# Designing a nanobody against a Uma2 family endonuclease

The target is a Uma2 family endonuclease from Streptomycetaceae, or possibly one domain of it.

Target sequence: MTERTVYEHLRKYAAELVPAEGVGYPEISHGQIVMMMSPVKRHELAARRLRRQLDDQVGRTNPGYIAETGPQVESVPLGIMRRPDLVVIPEASLEEEGENVDASEVLLVAEIVSRTNPENDYVGKMRDYPAMKIPHYLIIDPRTGTCHHHARPVGCGDQARYDKSRDYDFGEVITIGEWTVDSGEFLRYGASSS

Starting nanobody, numbered sequentially along the chain: QVQLVESGGGLVQPGGSLRLSCVASGFTVSDDNMNWFRQAPGKEREFVAGVLWGSDKTYYADSVKGRFTVSRDDAKNTVYLQMNSLKPEDTGVYYCKRSSDYGVPPLWGQGTQVTVSS

Structure prediction before any mutation:
Amino acid sequence: MTERTVYEHLRKYAAELVPAEGVGYPEISHGQIVMMMSPVKRHELAARRLRRQLDDQVGRTNPGYIAETGPQVESVPLGIMRRPDLVVIPEASLEEEGENVDASEVLLVAEIVSRTNPENDYVGKMRDYPAMKIPHYLIIDPRTGTCHHHARPVGCGDQARYDKSRDYDFGEVITIGEWTVDSGEFLRYGASSS
Amino acid sequence: QVQLVESGGGLVQPGGSLRLSCVASGFTVSDDNMNWFRQAPGKEREFVAGVLWGSDKTYYADSVKGRFTVSRDDAKNTVYLQMNSLKPEDTGVYYCKRSSDYGVPPLWGQGTQVTVSS
Repeated sequence: MTERTVYEHLRKYAAELVPAEGVGYPEISHGQIVMMMSPVKRHELAARRLRRQLDDQVGRTNPGYIAETGPQVESVPLGIMRRPDLVVIPEASLEEEGENVDASEVLLVAEIVSRTNPENDYVGKMRDYPAMKIPHYLIIDPRTGTCHHHARPVGCGDQARYDKSRDYDFGEVITIGEWTVDSGEFLRYGASSS
Repeated sequence: QVQLVESGGGLVQPGGSLRLSCVASGFTVSDDNMNWFRQAPGKEREFVAGVLWGSDKTYYADSVKGRFTVSRDDAKNTVYLQMNSLKPEDTGVYYCKRSSDYGVPPLWGQGTQVTVSS
């Protein structure tokens, strides 16, 4: 059974899955279903504020592109499907029928780290996104009040990595090419109340 | 050797003013984003103000907007923080930071103490 055939079976299964209460929709990576927890309010707010900051700038620098929350991203040859918290893509990609945006159309993905399971963002997606040749990966970590920008995917397959990295503390302006993100708009997660 | 050295901290009454300086060595301040952070005892370090490379564009934490001004003097390779209308809540160690760049980790100064009390 080929990796493509395994991925196609998993994609069909994932598309039909109705997540249990408190669990988010699944992702697919390296022949496995990856389950995620549903986001909390400050996670959702960070994604909303990031979209607001980027969408206008992106439209000016790259006509026909948008910043949006919600779209799923896939690479069929790699057997990867991820649900980034924000993507930068051509708007035309969403006009087409289907569930997934091809990774080759994506200029940027952003992930907002949940209170739990940071390895998905710092390990799994740090492996997957450069393999998918996505030019920019932005991690926003409300647990620590930090942001991490990765760029310039190099290598192929298991050798793929980002060649450029910048680290920021909340409050600093993040620069991504011609775009800027004011990380002072993001809130840290509160002291552990749960 | 690259380094940042802060100075100008001290004890000041509420409502008073201080000007902090951050002198850079081994690199040019206008080539990098330069930031001020502060840390009160028992609290996490927090952003105060910053200036973007190559411009006069500045950014401020909400708690200091309208009271603090960050600036850069390229001839002296120095970043300043003018702090006006100081409050007891502004007390802490103030750090100058150069943001990270590709292959270059962020650089922190040693800090200068600011104490606002009557």

All structures and outcomes here are computed predictions, and none has been tested by experiment.

## Step 1: p.Tyr59Lys

The change p.Tyr59Lys, in CDR2, yields a binder predicted to grip the target far more firmly than the starting design. The tyrosine only packs against target Val173. Lysine keeps that contact, hydrogen-bonds to the backbone of target Gly171 and forms a salt bridge with target Asp182. Its long stem and charged tip probably suit a spot where a hydrophobic side chain lies beside an acid.

Elsewhere, binder Ser100 settles against target Arg166, while binder Asn35 and Phe47 stop packing on target Glu172. This design becomes the current lead.

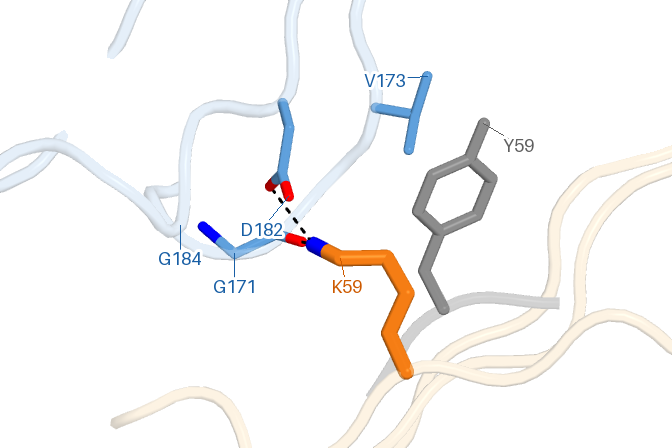
The p.Tyr59Lys site with target Gly171, Val173 and Asp182, showing the old side chain in gray, the new one in orange and target residues in blue. These views use one predicted model apiece and draw its polar contacts as dashes; some don't hold up in repeat predictions, and the text doesn't count them.

## Step 2: p.Leu52Val

What p.Leu52Val produces is weaker predicted binding than the current lead. In CDR2, leucine rests against target Val173, whereas valine, one carbon shorter, only grazes it. Both are hydrophobic, so the likely problem is reach. Leu52 stays.

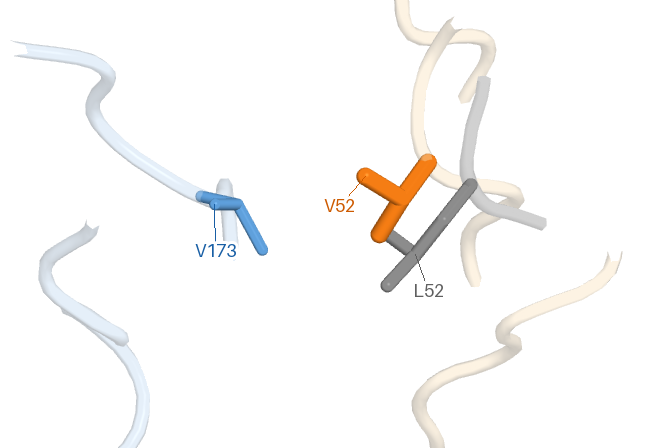
The p.Leu52Val site with target Val173.

## Step 3: p.Tyr102Gly

With the current lead as the baseline, p.Tyr102Gly lowers predicted affinity. This CDR3 tyrosine packs against target Lys164 and Arg166, while glycine only brushes Ser165 and Arg166. Binder Ser100 also loses its packing on Arg166.

The pose shifts, and binder Asp32, Asn33 and Asn35 pick up contacts with target Arg166, Val173 and Glu172, respectively. These apparently do not make up for the lost side chain and a possibly floppier loop. Tyr102 stays.

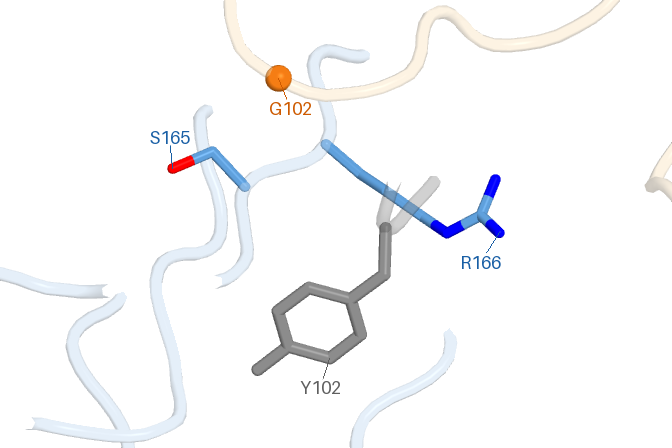
The p.Tyr102Gly site with target Ser165 and Arg166, with the old binder laid onto the new pose.

## Step 4: p.Trp53Gly

In the model, p.Trp53Gly appears to boost binding over the current lead. Neither residue makes a steady contact with the target from this CDR2 position, so the contacts do not explain the gain. Removing a bulky ring might let the loop sit more comfortably, but that is conjecture. Gly53 joins Lys59 in the current lead.

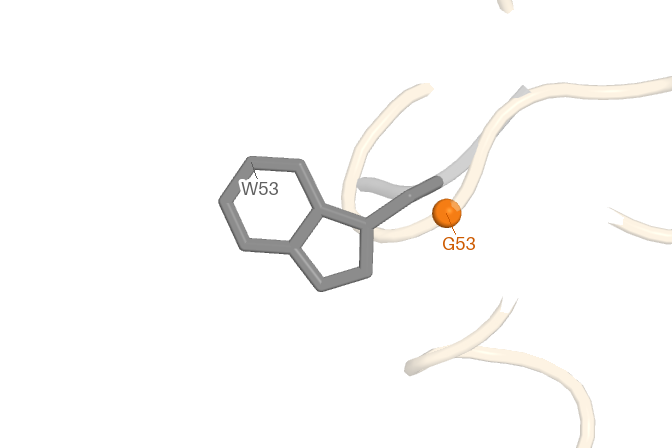
The p.Trp53Gly site, with no target residue close enough to be drawn.

## Step 5: p.Ser100Ala

The change p.Ser100Ala, in CDR3, gives a binder expected to hold the target more firmly than the current lead. Serine packs on target Arg166, and alanine packs on both Arg166 and Tyr168. A small nonpolar methyl group plausibly fits between the arginine and the aromatic ring better than a hydroxyl-bearing side chain does. Ala100 is carried forward.

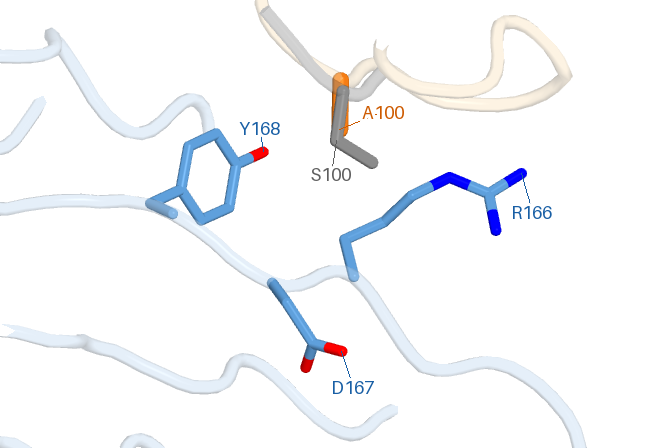
The p.Ser100Ala site with target Arg166, Asp167 and Tyr168.

## Step 6: p.Asp101Glu

From p.Asp101Glu comes much weaker predicted binding than the current lead. The backbone of Asp101, in CDR3, hydrogen-bonds to target Arg166, but glutamate makes only glancing contact with Ser165 and Arg166. Binder Ala100 trades target Tyr168 for Asp167, and binder Asn35 gains a hydrogen bond to target Glu172.

The charge is unchanged, which suggests that one extra methylene group is enough to unseat the loop. Asp101 stays.

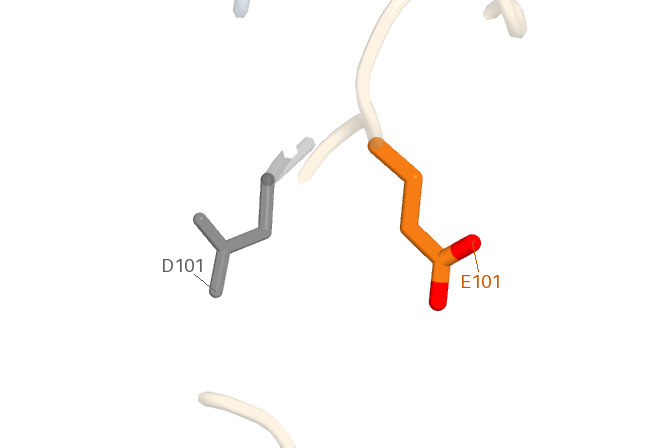
The p.Asp101Glu site, with the old binder laid onto the new pose and no target residue close enough to be drawn.

## Step 7: p.Tyr102Leu

Relative to the current lead, p.Tyr102Leu sharply lowers predicted affinity. In this lead, the tyrosine lightly touches target Lys164, Arg166, Ile176 and Gly177. Leucine packs on target His149 instead, and binder Lys59 adds packing on target Asp182.

These contacts do not readily explain so large a loss, though a purely hydrophobic side chain may be a poor match for the charged neighbors. The change is dropped.

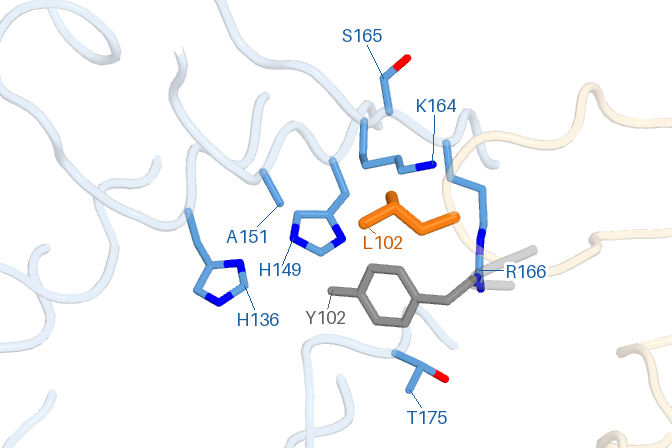
The p.Tyr102Leu site with target His149, Lys164 and Arg166.

## Step 8: p.Ser99Arg and p.Gly103Gln

Together, the CDR3 changes p.Ser99Arg and p.Gly103Gln appear to compromise binding severely in the prediction, compared with the current lead. Beforehand, Ser99 hydrogen-bonds to target Glu172, and Gly103 has no steady target contact. Afterward, the model cannot place the binder reliably, so no new contacts can be trusted.

Arginine may be too large for the serine's place, but the pair does not reveal which change is responsible. Neither is kept.

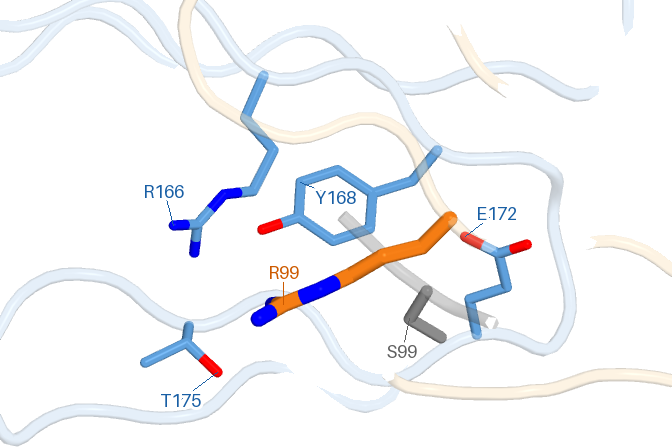
The p.Ser99Arg site with target Arg166, Tyr168, Glu172 and Thr175.

## Step 9: p.Ser99Leu

On its own, p.Ser99Leu yields a binder predicted to grip far less firmly than the current lead. Leucine cannot supply the serine's side-chain hydrogen bond to target Glu172, and again the pose is uncertain. Arginine can donate hydrogen bonds and leucine cannot, but both are bulky, so limited room is a reasonable inference. Ser99 stays.

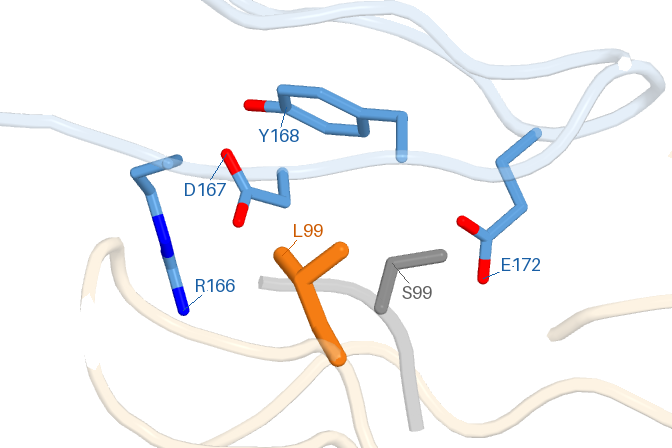
The p.Ser99Leu site with target Arg166, Asp167, Tyr168 and Glu172.

## Step 10: p.Ala100Ile

What p.Ala100Ile produces is far weaker modelled binding than the current lead. The alanine's packing on target Arg166 and Tyr168 gives way to a hydrogen bond between the backbones of Ile100 and target Asp167. Binder Asn35 also packs on and hydrogen-bonds to target Glu172.

Taken with step 5, this suggests that position 100 needs to be small as well as nonpolar. Ala100 stays.

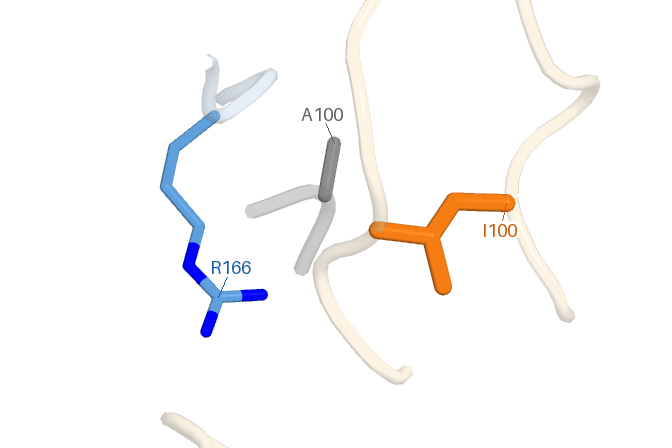
The p.Ala100Ile site with target Arg166, with the old binder laid onto the new pose.

## Step 11: p.Tyr102Ser

Against the current lead, p.Tyr102Ser greatly reduces computed affinity. Serine packs on target Lys164 alone, in place of the tyrosine's broad, light contact. Binder Lys59 loses its packing on target Val173, and binder Ala100 comes away from target Tyr168. Binder Asn33 and Asn35 gain hydrogen bonds to the target's Val173 backbone and Glu172, respectively.

A small polar group is apparently not enough to hold the wider interface in place. The current lead stands.

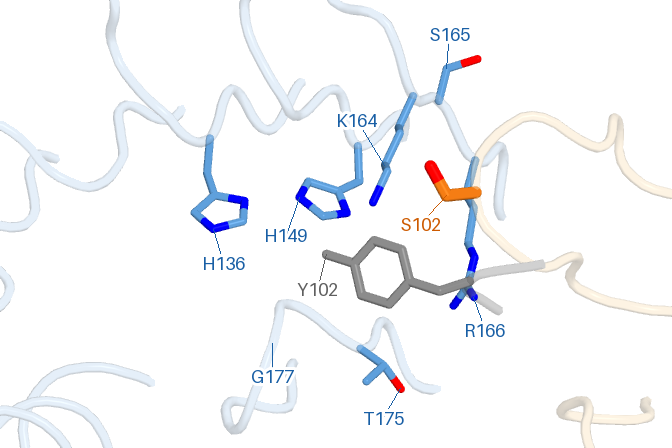
The p.Tyr102Ser site with target Lys164, Arg166 and Gly177.

## Step 12: p.Lys59Tyr

The reversal p.Lys59Tyr is predicted to compromise binding heavily relative to the current lead. Tyrosine packs on target Glu172 and Val173, but the hydrogen bond to the Gly171 backbone and the salt bridge to Asp182 disappear. Binder Ala100 also loses target Tyr168.

This mirrors step 1 and supports the inference that the lysine's charged tip matters. Lys59 stays.

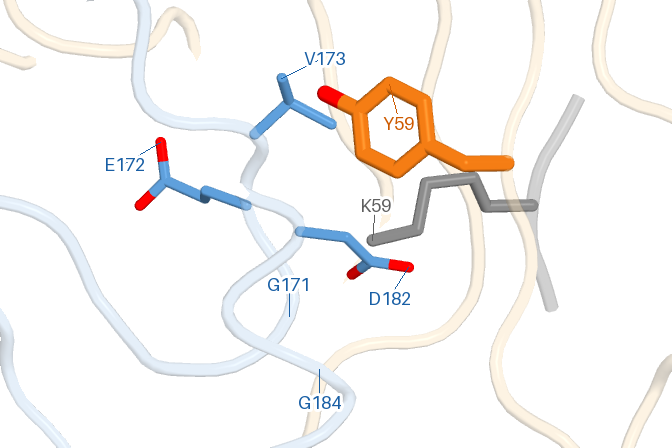
The p.Lys59Tyr site with target Gly171, Glu172, Val173 and Asp182.

## Step 13: p.Tyr102Asp and p.Gly103His

Together, p.Tyr102Asp and p.Gly103His yield a binder predicted to grip more firmly than the current lead. The tyrosine's light contacts give way to hydrogen bonds: the Asp102 backbone engages target Lys164 and Arg166, and its side chain reaches the backbone of target Gly177. His103 just brushes Arg166, where glycine had no steady contact, and the backbone of binder Val104 also hydrogen-bonds to Arg166.

An acid may suit these basic surroundings in a way that glycine, leucine and serine do not. However, neither change is tested alone, so the credit belongs to the pair. Both enter the current lead.

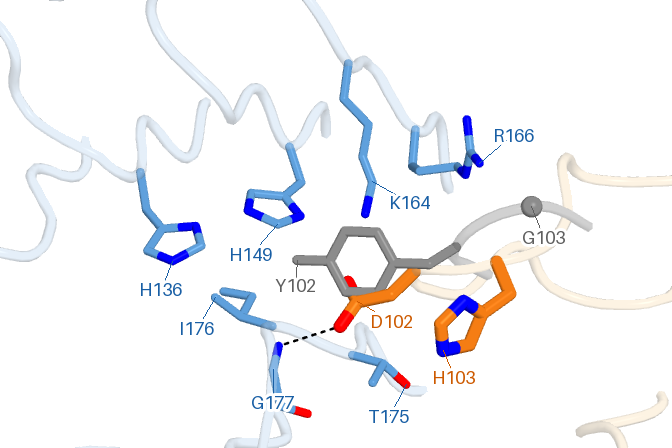
The p.Tyr102Asp and p.Gly103His sites with target Lys164, Arg166 and Gly177.

## Step 14: p.Asp101Glu

In this new background, p.Asp101Glu produces much weaker predicted binding than the current lead. Aspartate packs on target Thr175 and hydrogen-bonds through its backbone to Arg166. Glutamate instead packs on Arg166 and forms a salt bridge with it.

Meanwhile, binder Ala100 loses its packing on target Arg166 and Tyr168 and its backbone hydrogen bond to Tyr168, while binder Asn35 engages target Glu172. As in step 6, the longer acid seems to displace the loop, and the salt bridge does not compensate. Asp101 stays.

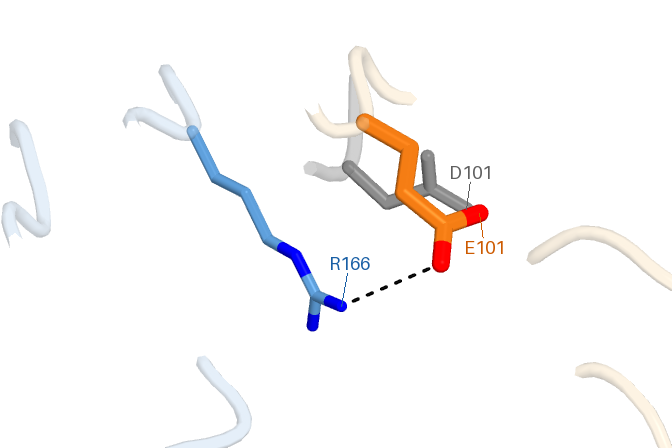
The p.Asp101Glu site with target Arg166, with the old binder laid onto the new pose.

## Step 15: p.Asn35His and p.Asp101Asn

With the current lead as the baseline, p.Asn35His and p.Asp101Asn together lower predicted affinity steeply. In CDR1, histidine packs on target Glu172, which the asparagine only grazed. Asn101 keeps the backbone hydrogen bond to target Arg166 but loses the negative charge and the packing on Thr175.

Crowding near Glu172 or the loss of charge near Arg166 could be responsible, and the two cannot be separated here. Neither change is kept.

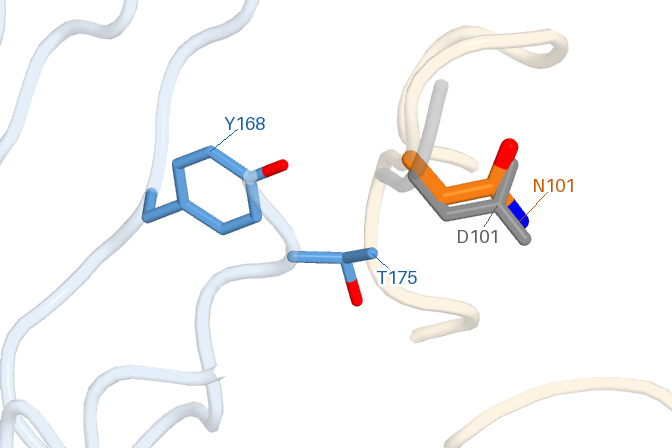
The p.Asp101Asn site with target Tyr168 and Thr175.

## The resulting design

The best design overall comes from step 13 and carries p.Trp53Gly, p.Tyr59Lys, p.Ser100Ala, p.Tyr102Asp and p.Gly103His. It is predicted to bind far more strongly than the starting nanobody, and its interface is modelled with confidence.

Final sequence: QVQLVESGGGLVQPGGSLRLSCVASGFTVSDDNMNWFRQAPGKEREFVAGVLGGSDKTKYADSVKGRFTVSRDDAKNTVYLQMNSLKPEDTGVYYCKRSADDHVPPLWGQGTQVTVSS

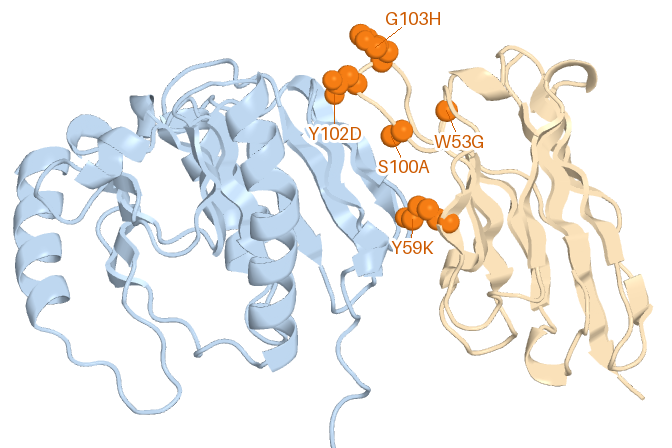
The whole final complex, with the target in pale blue, the binder in pale orange and the side chains that differ from the start as orange spheres.

## What this target wants from a binder

Around target Gly171, Val173 and Asp182, the predictions favor a long, positively charged lysine at binder position 59 and a hydrophobic side chain with leucine's reach at 52. Glycine is preferred to tryptophan at 53, for reasons the contacts leave open.

Along the target strand from Lys164 to Tyr168, they favor a CDR3 that fits closely and hydrogen-bonds through its backbone. That means a small serine at binder position 99, bonded to target Glu172, alanine at 100 and the short acid aspartate at 101, followed by Asp102 and His103 as a pair.

Other contacts support the modelled interface but are never tested by a change. Binder Lys97 forms salt bridges with target Asp169 and Glu172. In the framework, Phe37 packs on those same acids, Phe47 packs on target Gly171, and Glu44 and Arg45 form salt bridges with target Arg188 and Asp169, respectively.

The predictions argue against bulk at binder positions 99 and 100, glutamate at 101, a lone glycine, leucine or serine substitution at 102, valine at 52 and tyrosine at 59. They also warn against judging a change by its new contacts alone: closer contact between binder position 35 and target Glu172 repeatedly accompanies weaker predicted binding.